The target is a GIY-YIG domain-containing protein from Pseudomonadota bacteria. The site on it combines one face of a helix with neighboring strands and loops.

Target sequence: MSFFQHVVYKITFPNGKIYVGMDIGNPGHSIRYFGSWDRDLVSRDFTREQLADFTLRKQILFESNDKAEIARMESHFIRELRSNEPAIGYNQTHRGQPIPEPKDQ

The binder is a nanobody, with three variable loops (CDR1, CDR2 and CDR3) on a supporting framework.

Starting sequence: QVQLQESGGGLVQAGSSLRLACAATGSTSSINIMGWYRQAPGKQRGMVAIISRRGNIDYADSVKGRFTISRDNAKNTVYLQMNSLKPEDTATYYCHALSIDLNAPTSPSRHYWGQGTQVTVSS

Here is the predicted structure of the unmutated complex.
């Protein structure tokens, strides 16, 4: 069984909000990578007790070995899932030009 | 469970057209994305075209301007119109559906695949 290549993924938080991200790491990187969502934005929605028992679900939405395709599909899923709307998710409001995450290096 | 059935493949000469169809049956209400992927021998399966429930479309660069994806929501069927076919389009074409329930975001997303239909383009 081969590892995943580059992926677009969705994180679901315990309050039901989501985050859509991309992982362009080497094959298999996505097994342990749970995204670069804004820590301060997310933690404001939870109590200390909830953070002490913090379950995230990561789901792979799309896989490709083409980084440009991954970037387009990340934007596609942000729009489709509306994860840039604060009531639904934690992505930036206008993801057409997202701030680069360190993992993109 | 979702079942996908492809049809419309075949052997054609370069420059010809084919139209693929993929009908979805079963628990189709949470299908968010449908589309087509293709795989040539020895290669990984790659995206060709996708269409979302909201009507958003994306194409692989290699097929833009030649292929058109469309969707009949009443029949839960997607079509791929393939014009100006080239030998490099030769592959097994797989229908794909991604089930995401926006009303229950903690439920599992599911990937469904058809059995594939062969498209062979001779020069």
């Amino acid at each position: 069984m081969s590892f995943f290549q580059h992926v677009v993924y969705k994180i679901t938080f315990p309050n039901g909000k989501i985050y859509v991200g991309m992982d362009i790491g080497n094959p298999g990187h996505s097994i342990r990578y749970f995204g670069s969502w804004d820590r301060d934005l997310v933690s404001r929605d939870f109590t200390r007790e909830q953070l002490a028992d913090f379950t995230l679900r990561k789901q792979i939405l799309f896989e490709s070995n083409d980084k440009a395709e991954i970037a387009r599909m990340e934007s596609h899923f942000i729009r489709e899932l509306r994860s840039n709307e604060p009531a639904i998710g934690y992505n930036q409001t206008h993801r057409g030009q997202p701030i680069p995450e360190p993992k993109d290096q | 469970q979702v079942q996908l059935q492809e049809s419309g493949g075949g052997l054609v000469q370069a420059g010809s057209s084919l139209r693929l169809a993929c009908a979805a049956t079963g628990s189709t209400s949470s299908i968010n994305i449908m589309g087509w992927y293709r795989q040539a021998p020895g290669k990984q399966r790659g995206m060709v075209a996708i269409i979302s429930r909201r009507g958003n479309i994306d194409y692989a660069d290699s097929v833009k301007g030649r292929f058109t994806i469309s969707r009949d929501n009443a029949k839960n069927t997607v079509y791929l119109q393939m014009n100006s076919l080239k030998p490099e389009d030769t592959a097994t074409y797989y229908c794909h559906a991604l089930s995401i329930d926006l009303n229950a975001p903690t439920s599992p997303s599911r990937h469904y695949w058809g059995q594939g239909t062969q498209v062979t383009v001779s020069s």

Every structure and outcome here comes from a computer prediction, and nothing is measured in the lab. A script makes each variant by changing the template, the best design so far. Residues are numbered sequentially along each chain, not by an antibody scheme, and all changes are in the binder.

## Variant 1: Valine and lysine in CDR3

Problem: Ile100 and Leu102 both rest against target Leu81. What does Ile100Val/Leu102Lys do?

Solution: It is predicted to be harmful, and no reliable binding pose emerges. Shortening one nonpolar side chain and charging the other probably leaves Leu81 poorly covered.

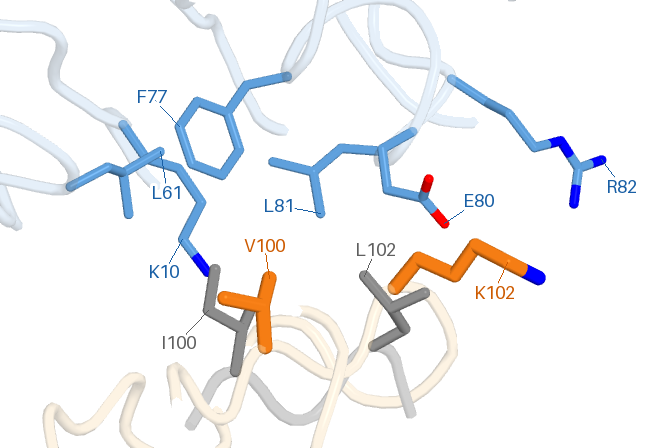
Ile100Val/Leu102Lys near target Phe77 and Leu81, with old side chains in gray, new ones in orange and target residues in blue. Dashes in these pictures mark polar contacts in a single prediction; the text goes by what most predictions agree on, which may be fewer bonds.

## Variant 2: Positions 56 and 106

Problem: Asn56 in CDR2 only grazes target His76 and Glu80, as Thr106 in CDR3 does target Thr12. How does Asn56Tyr/Thr106Asn fare?

Solution: It brings a predicted gain and becomes the template. Tyr56 lies against target His76, and the Asn106 backbone hydrogen-bonds to target Arg57. Binder Arg54 also adds contacts with target Glu80 and Arg82. The tyrosine ring plausibly offers the helix a broader surface, though either change could contribute.

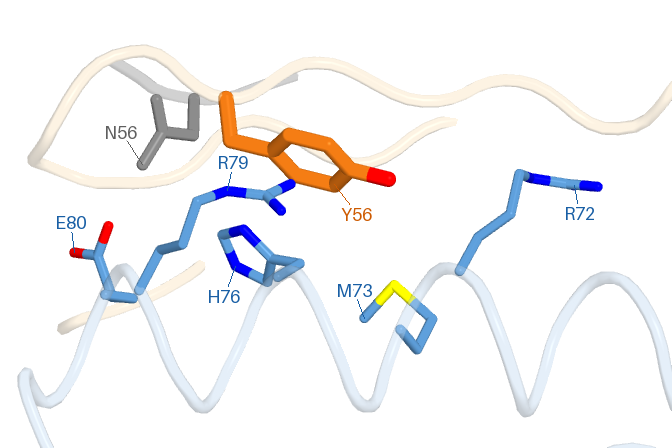
Asn56Tyr beside target Met73, His76 and Glu80.

## Variant 3: Lysine and glutamine

Problem: Asn32 in CDR1 hardly reaches target Glu80 and Leu81, while Pro108 leans on target Arg57. What comes of Asn32Lys/Pro108Gln?

Solution: The predicted loss is large, with no dependable pose. Lysine might seem a match for Glu80, but it may not fit here, or CDR3 may miss the stiffness of proline.

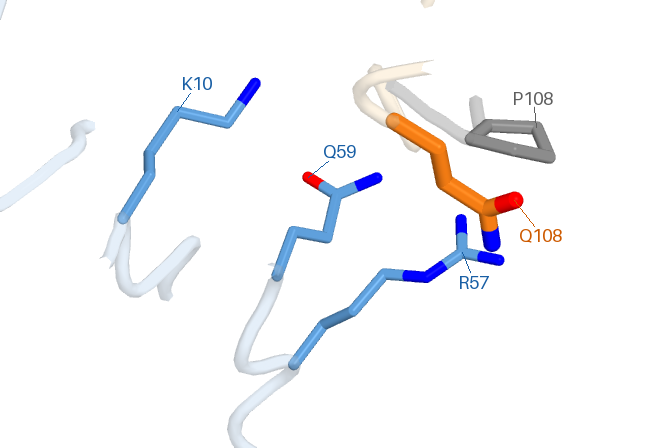
Pro108Gln overlaid on the template's pose, near target Arg57 and Gln59.

## Variant 4: Swapping polarity

Problem: Ile100 contacts target Leu81, and the Ser107 backbone hydrogen-bonds to target Gln59. Does Ile100Asn/Ser107Val help or hurt?

Solution: It is predicted to be very harmful, and the binder cannot be placed with confidence. Polar asparagine likely makes a poor partner for leucine, and branched valine may strain the loop.

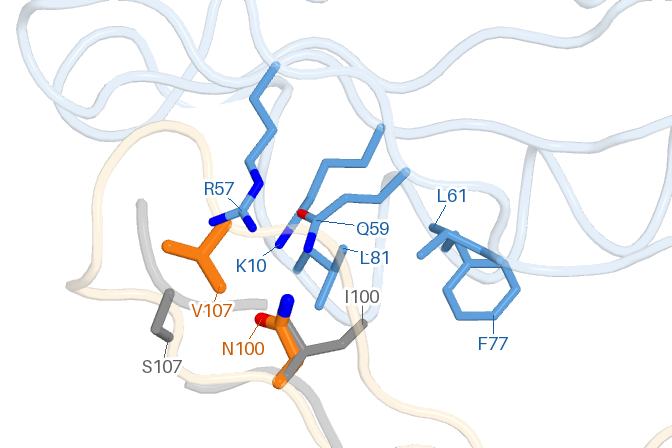
Ile100Asn/Ser107Val overlaid on the template's pose, near target Gln59 and Leu81.

## Variant 5: Methionine and alanine

Problem: The template still has Ile100 on target Leu81 and the Ser107 backbone bonded to target Gln59. What about Ile100Met/Ser107Ala?

Solution: This pair is predicted to be helpful and is carried forward. Met100 reaches both target Phe77 and Leu81, probably because it is long and flexible. The backbones of Ala107 and binder Pro105 bond to target Lys10, although CDR2 gives up some hydrogen bonding to target Glu80.

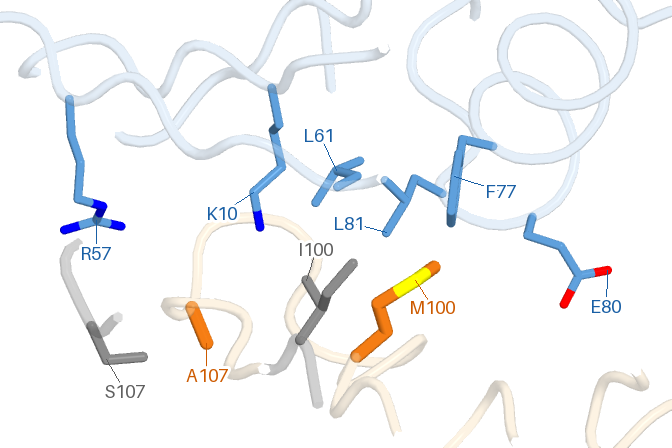
Ile100Met/Ser107Ala with target Lys10, Phe77 and Leu81.

## Variant 6: Two starting residues return

Problem: Tyr56 sits on target His76, and Asn106 hydrogen-bonds to target Gly16 and Arg57. What happens with Tyr56Asn/Asn106Thr?

Solution: A large loss is predicted. Asn56 bonds to target Glu80, while Thr106 touches target Thr12 and keeps the backbone bond to Arg57. These contacts apparently cannot replace those with His76 and Gly16. Binder Pro105 also slips off target Leu81 and Ile88.

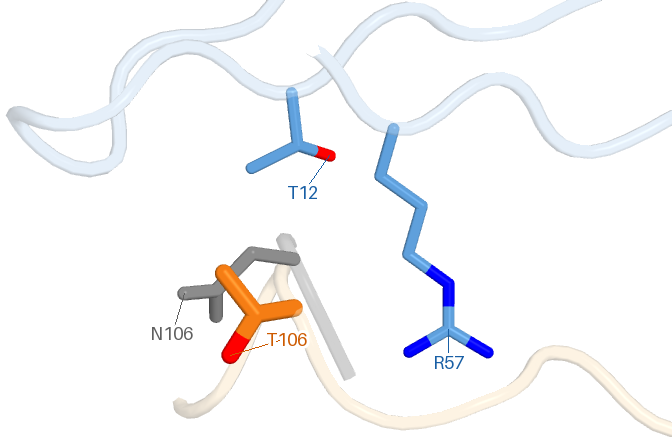
Asn106Thr near target Thr12 and Arg57, with the template overlaid on the new pose.

## Variant 7: Leucine and tryptophan

Problem: Tyr56 covers target His76, and Ser109 hydrogen-bonds to target Lys10 and, through its backbone, Gln59. How does Tyr56Leu/Ser109Trp do?

Solution: It is predicted to be strongly harmful, leaving no trustworthy pose. Tryptophan may be too bulky for serine's place by the strands, and leucine lacks tyrosine's flat face.

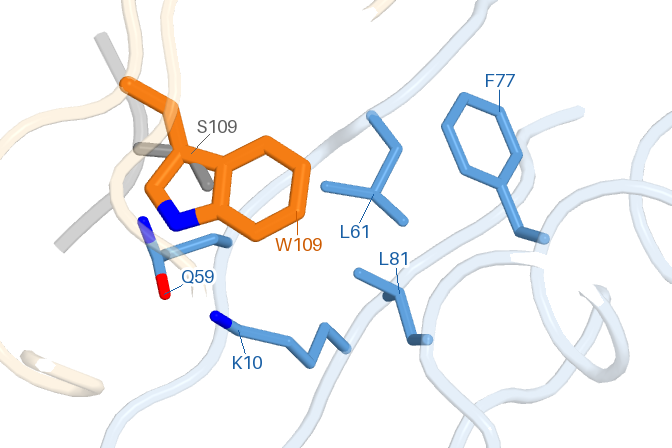
Ser109Trp among target Lys10, Gln59 and Leu61.

## Variant 8: Asparagine and serine

Problem: Tyr56 meets target His76, and the Ala107 backbone bonds to target Lys10. What is the effect of Tyr56Asn/Ala107Ser?

Solution: The result is a large predicted loss. Ser107 keeps the backbone bond, so suspicion falls on the missing ring. Binder Asn56 and Ser52 both gain hydrogen bonds to target Glu80, but such bonds must compete with water and may add little.

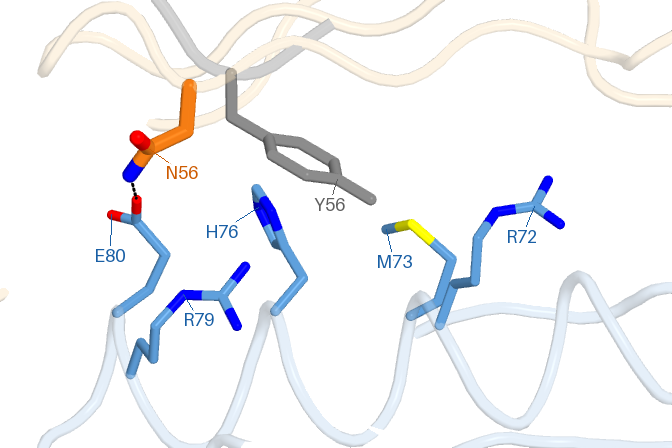
Tyr56Asn beside target His76 and Glu80.

## Variant 9: Along the strands

Problem: Asn106 bonds to target Gly16 and Arg57, and Ser109 to target Lys10 and Gln59. Where does Asn106Tyr/Ser109Ala lead?

Solution: It leads to a predicted loss. Tyr106 lies against target Thr12 and Arg57 and bonds to the backbone of target Phe13, while Ala109 touches Gln59. The hydrogen bonds given up, to Gly16, Lys10 and Gln59, may hold the loop better.

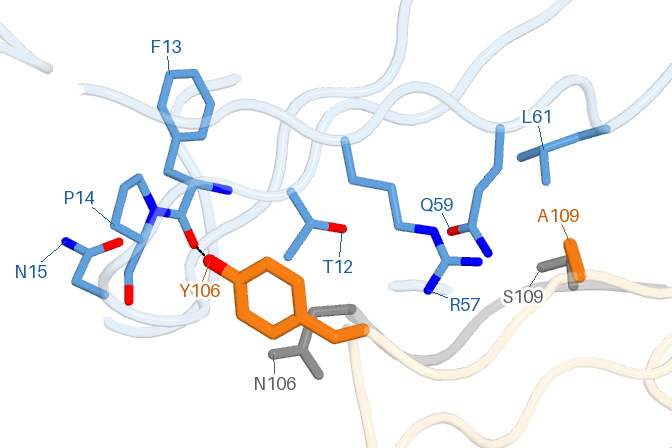
Asn106Tyr/Ser109Ala near target Thr12, Phe13 and Gln59, with the template overlaid on the new pose.

## Variant 10: A change in each loop

Problem: Asn32 and Ser52 merely brush target Glu80 and His76, respectively, and the Ala107 backbone bonds to target Lys10. What does Asn32Ser/Ser52Asn/Ala107Asp do?

Solution: It is predicted to be very harmful, and the pose becomes uncertain. The old contacts do not explain why, though aspartate's charge might disturb CDR3.

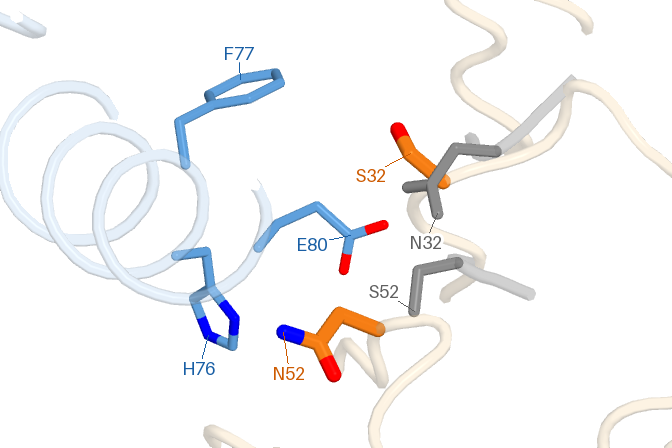
Asn32Ser/Ser52Asn near target His76, Phe77 and Glu80.

## Variant 11: Glutamate and tryptophan

Problem: Tyr56 rests on target His76, and Pro108 on target Arg57. How does Tyr56Glu/Pro108Trp compare?

Solution: The predicted loss is large, and no convincing complex forms. Glutamate replaces the ring with a negative charge that target Glu80 may repel, and trading proline for tryptophan could reshape CDR3.

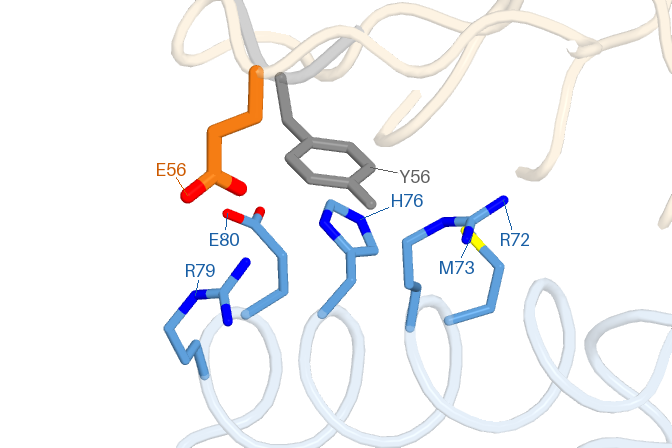
Tyr56Glu with target His76, Arg79 and Glu80.

## Variant 12: Tyrosine, arginine and asparagine

Problem: Asn32 skims target Glu80, Tyr56 contacts target His76, and Ser109 bonds to target Lys10 and Gln59. What follows from Asn32Tyr/Tyr56Arg/Ser109Asn?

Solution: Together they are predicted to be very harmful. Tyr32 presses against Glu80 and bonds to it. However, Arg56, though still on His76, brings its positive charge near target Arg79, and Asn109 loses serine's bonds. Those two changes seem the likelier causes.

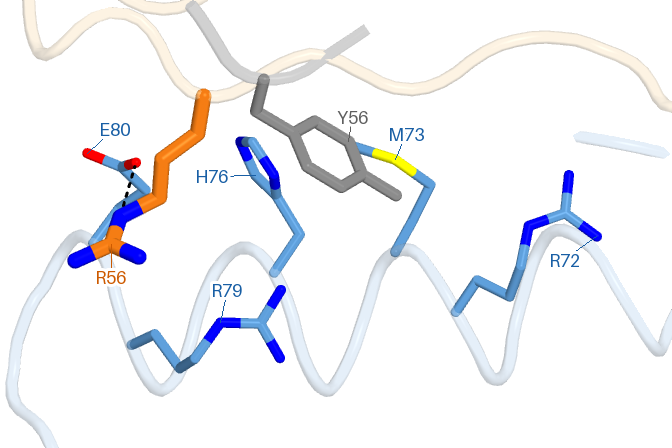
Tyr56Arg beside target His76 and Arg79.

## Variant 13: Positions 100 and 111

Problem: Met100 touches target Phe77 and Leu81, while His111 bonds to the backbone of target Ile60 and leans on target Leu61. What about Met100Phe/His111Ile?

Solution: A loss is predicted. Phe100 keeps methionine's partners and adds target Glu80, but Ile111 scarcely reaches Ile60 or Leu61. Perhaps the rigid ring stops the loop from settling against that strand.

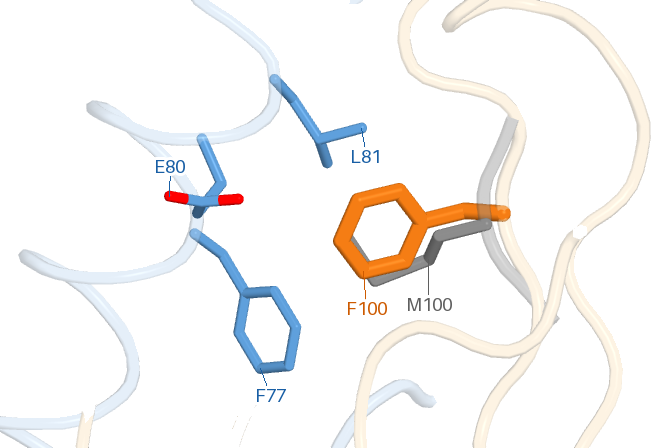
Met100Phe with target Phe77, Glu80 and Leu81.

## Variant 14: Aspartate, asparagine and alanine

Problem: Asn32 grazes target Glu80, and Leu102 lies against it. Pro105 covers target Leu81 and Ile88, with its backbone bonded to target Lys10. How does Asn32Asp/Leu102Asn/Pro105Ala fare?

Solution: It is predicted to be harmful. Asp32 sets a negative charge beside Glu80, and Asn102 and Ala105 make only faint contact. Binder Asn106 and Ala107 lose their bonds to target Gly16 and Lys10. Repulsion and a shifted loop could both contribute.

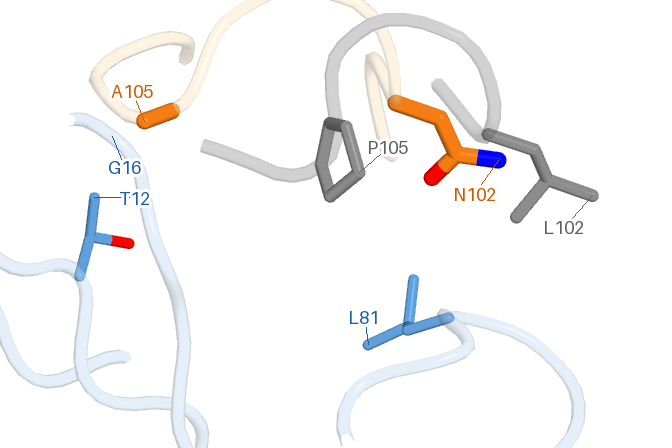
Leu102Asn/Pro105Ala near target Thr12, Gly16 and Leu81, with the template overlaid on the new pose.

## Variant 15: Positions 98 and 105

Problem: Leu98 sits against target Phe77, and Pro105 contacts target Lys10, Leu81 and Ile88. What happens with Leu98Lys/Pro105Ile?

Solution: There is a large predicted loss and no reliable pose. Burying a charge against Phe77 is probably costly, and isoleucine may not hold the loop's shape as proline does.

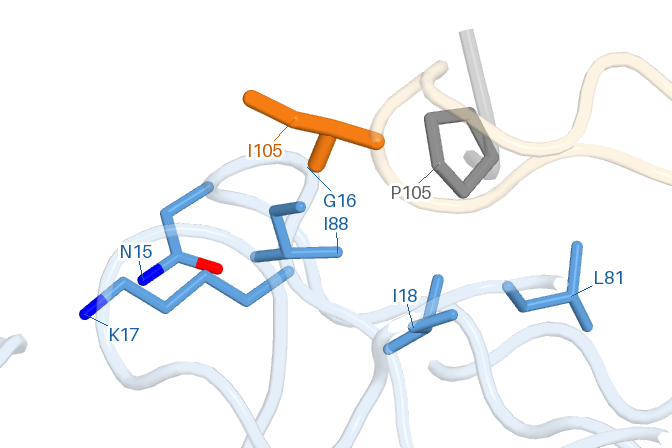
Pro105Ile overlaid on the template's pose, near target Gly16, Leu81 and Ile88.

## Variant 16: Tyrosine, glutamate and isoleucine

Problem: Asn32 hardly meets target Glu80, Asp58 forms a salt bridge with target Arg72, and His111 contacts target Ile60 and Leu61. Does Asn32Tyr/Asp58Glu/His111Ile help or hurt?

Solution: It is predicted to be helpful and becomes the template. Tyr32 nestles against target His76, Phe77 and Glu80, hydrogen-bonding to His76 and Glu80. The longer Glu58 keeps the salt bridge and also lies along Arg72, and Ile111 fits against Ile60 and Leu61. Binder framework residues Tyr37 and Arg45 gain bonds to target Glu63 and Gln5.

Fuller coverage of the site is the likely reason, though no single change can take the credit. Tyr32 and Ile111 each appear in an earlier losing variant, so a loss need not condemn every change involved.

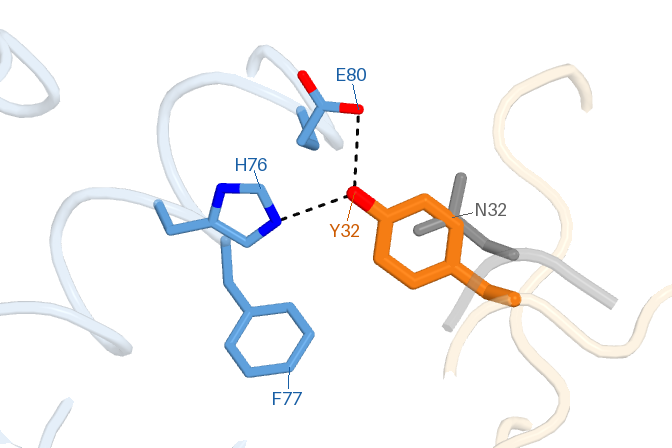
Asn32Tyr with target His76, Phe77 and Glu80.

## Variant 17: Alanine, glycine and lysine

Problem: Ile33 rests on target Phe77 and Leu102 on target Glu80, while Pro108 now only brushes target Lys10, Arg57 and Gln59. What does Ile33Ala/Leu102Gly/Pro108Lys do?

Solution: It is predicted to be very harmful, with no settled pose. The shorter side chains likely uncover the helix, and adding glycine while removing proline may make CDR3 too floppy.

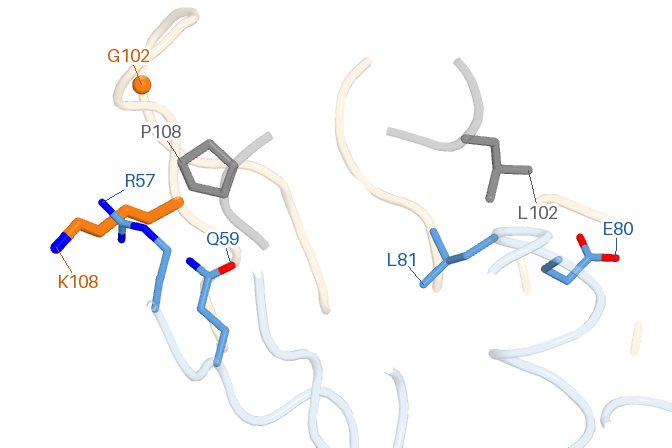
Leu102Gly/Pro108Lys overlaid on the template's pose, near target Arg57, Gln59 and Glu80.

## Variant 18: Positions 53 and 107

Problem: Arg53 has no consistent contact with the target, and the Ala107 backbone bonds to target Lys10. What comes of Arg53Lys/Ala107Ser?

Solution: It is predicted to be harmless but about level with the template, which stays. Lys53 likewise finds no steady partner, and Ser107 keeps the backbone bond. This supports the idea that losing Tyr56 drives the result of variant 8.

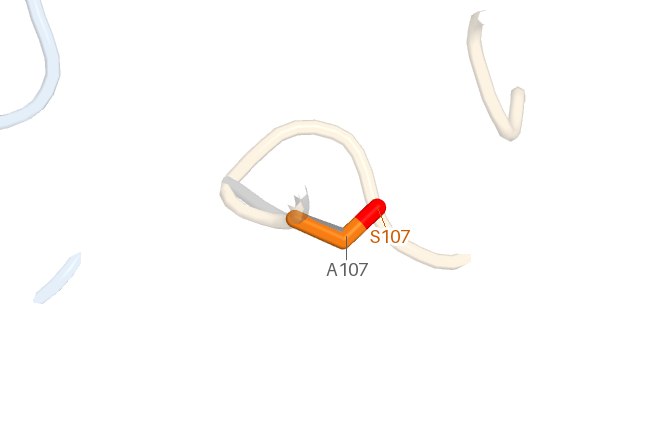
Ala107Ser, with no target residue close enough to be drawn.

## Variant 19: One larger, one smaller

Problem: Ile50 lies against target Phe62 and Met73, and Ile111 against target Ile60 and Leu61. How does Ile50Tyr/Ile111Gly do?

Solution: The predicted loss is large. Tyr50 keeps Phe62 but loses Met73, and Gly111 makes no lasting contact. Binder Met100 also leaves Leu61. Thinner nonpolar packing in both places probably accounts for it.

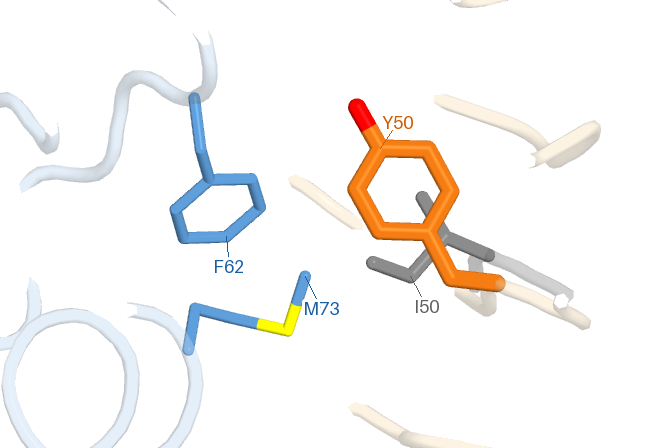
Ile50Tyr beside target Phe62 and Met73.

## The resulting design

Variant 16 is the best overall, a large predicted gain over the start. It carries Asn32Tyr/Asn56Tyr/Asp58Glu/Ile100Met/Thr106Asn/Ser107Ala/His111Ile.

Final sequence: QVQLQESGGGLVQAGSSLRLACAATGSTSSIYIMGWYRQAPGKQRGMVAIISRRGYIEYADSVKGRFTISRDNAKNTVYLQMNSLKPEDTATYYCHALSMDLNAPNAPSRIYWGQGTQVTVSS

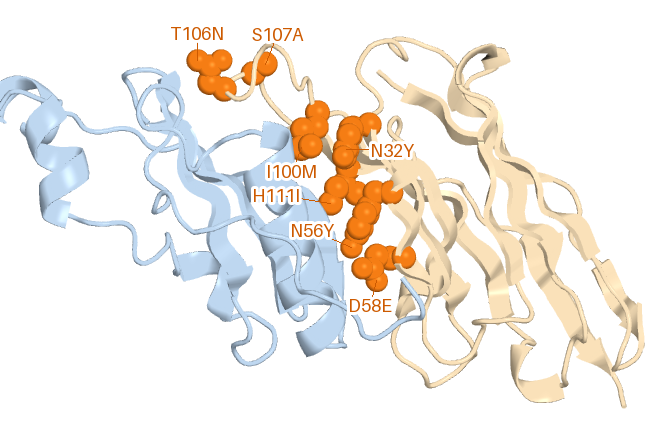
The final complex, with the target in pale blue, the binder in pale orange and side chains that differ from the start as orange spheres.

## What this target wants

Because every variant combines changes, preferences at single positions are inferences. Along the helix, the predictions favor tyrosines at binder positions 32 and 56, both against target His76, and an acidic residue at 58 to pair with target Arg72. Every variant that removes Tyr56 shows a large predicted loss.

They also favor nonpolar, nonaromatic side chains on the target's hydrophobic surface. Binder Ile33, Leu98 and a flexible Met100 surround target Phe77, with Met100 also reaching target Leu61 and Leu81. Binder Ile50 covers target Phe62 and Met73, and Ile111 covers target Ile60 and Leu61.

In the middle of CDR3, the favored designs keep Leu102 and the prolines at 105 and 108. Asn106 bonds to target Gly16, while small residues, alanine or serine at 107 and serine at 109, bond to target Lys10.

The predictions argue against charged or polar replacements at the nonpolar contacts, bulk at binder position 109, and like charges beside target Arg79 or Glu80. They also discourage trading the ring on target His76 for extra hydrogen bonds to Glu80.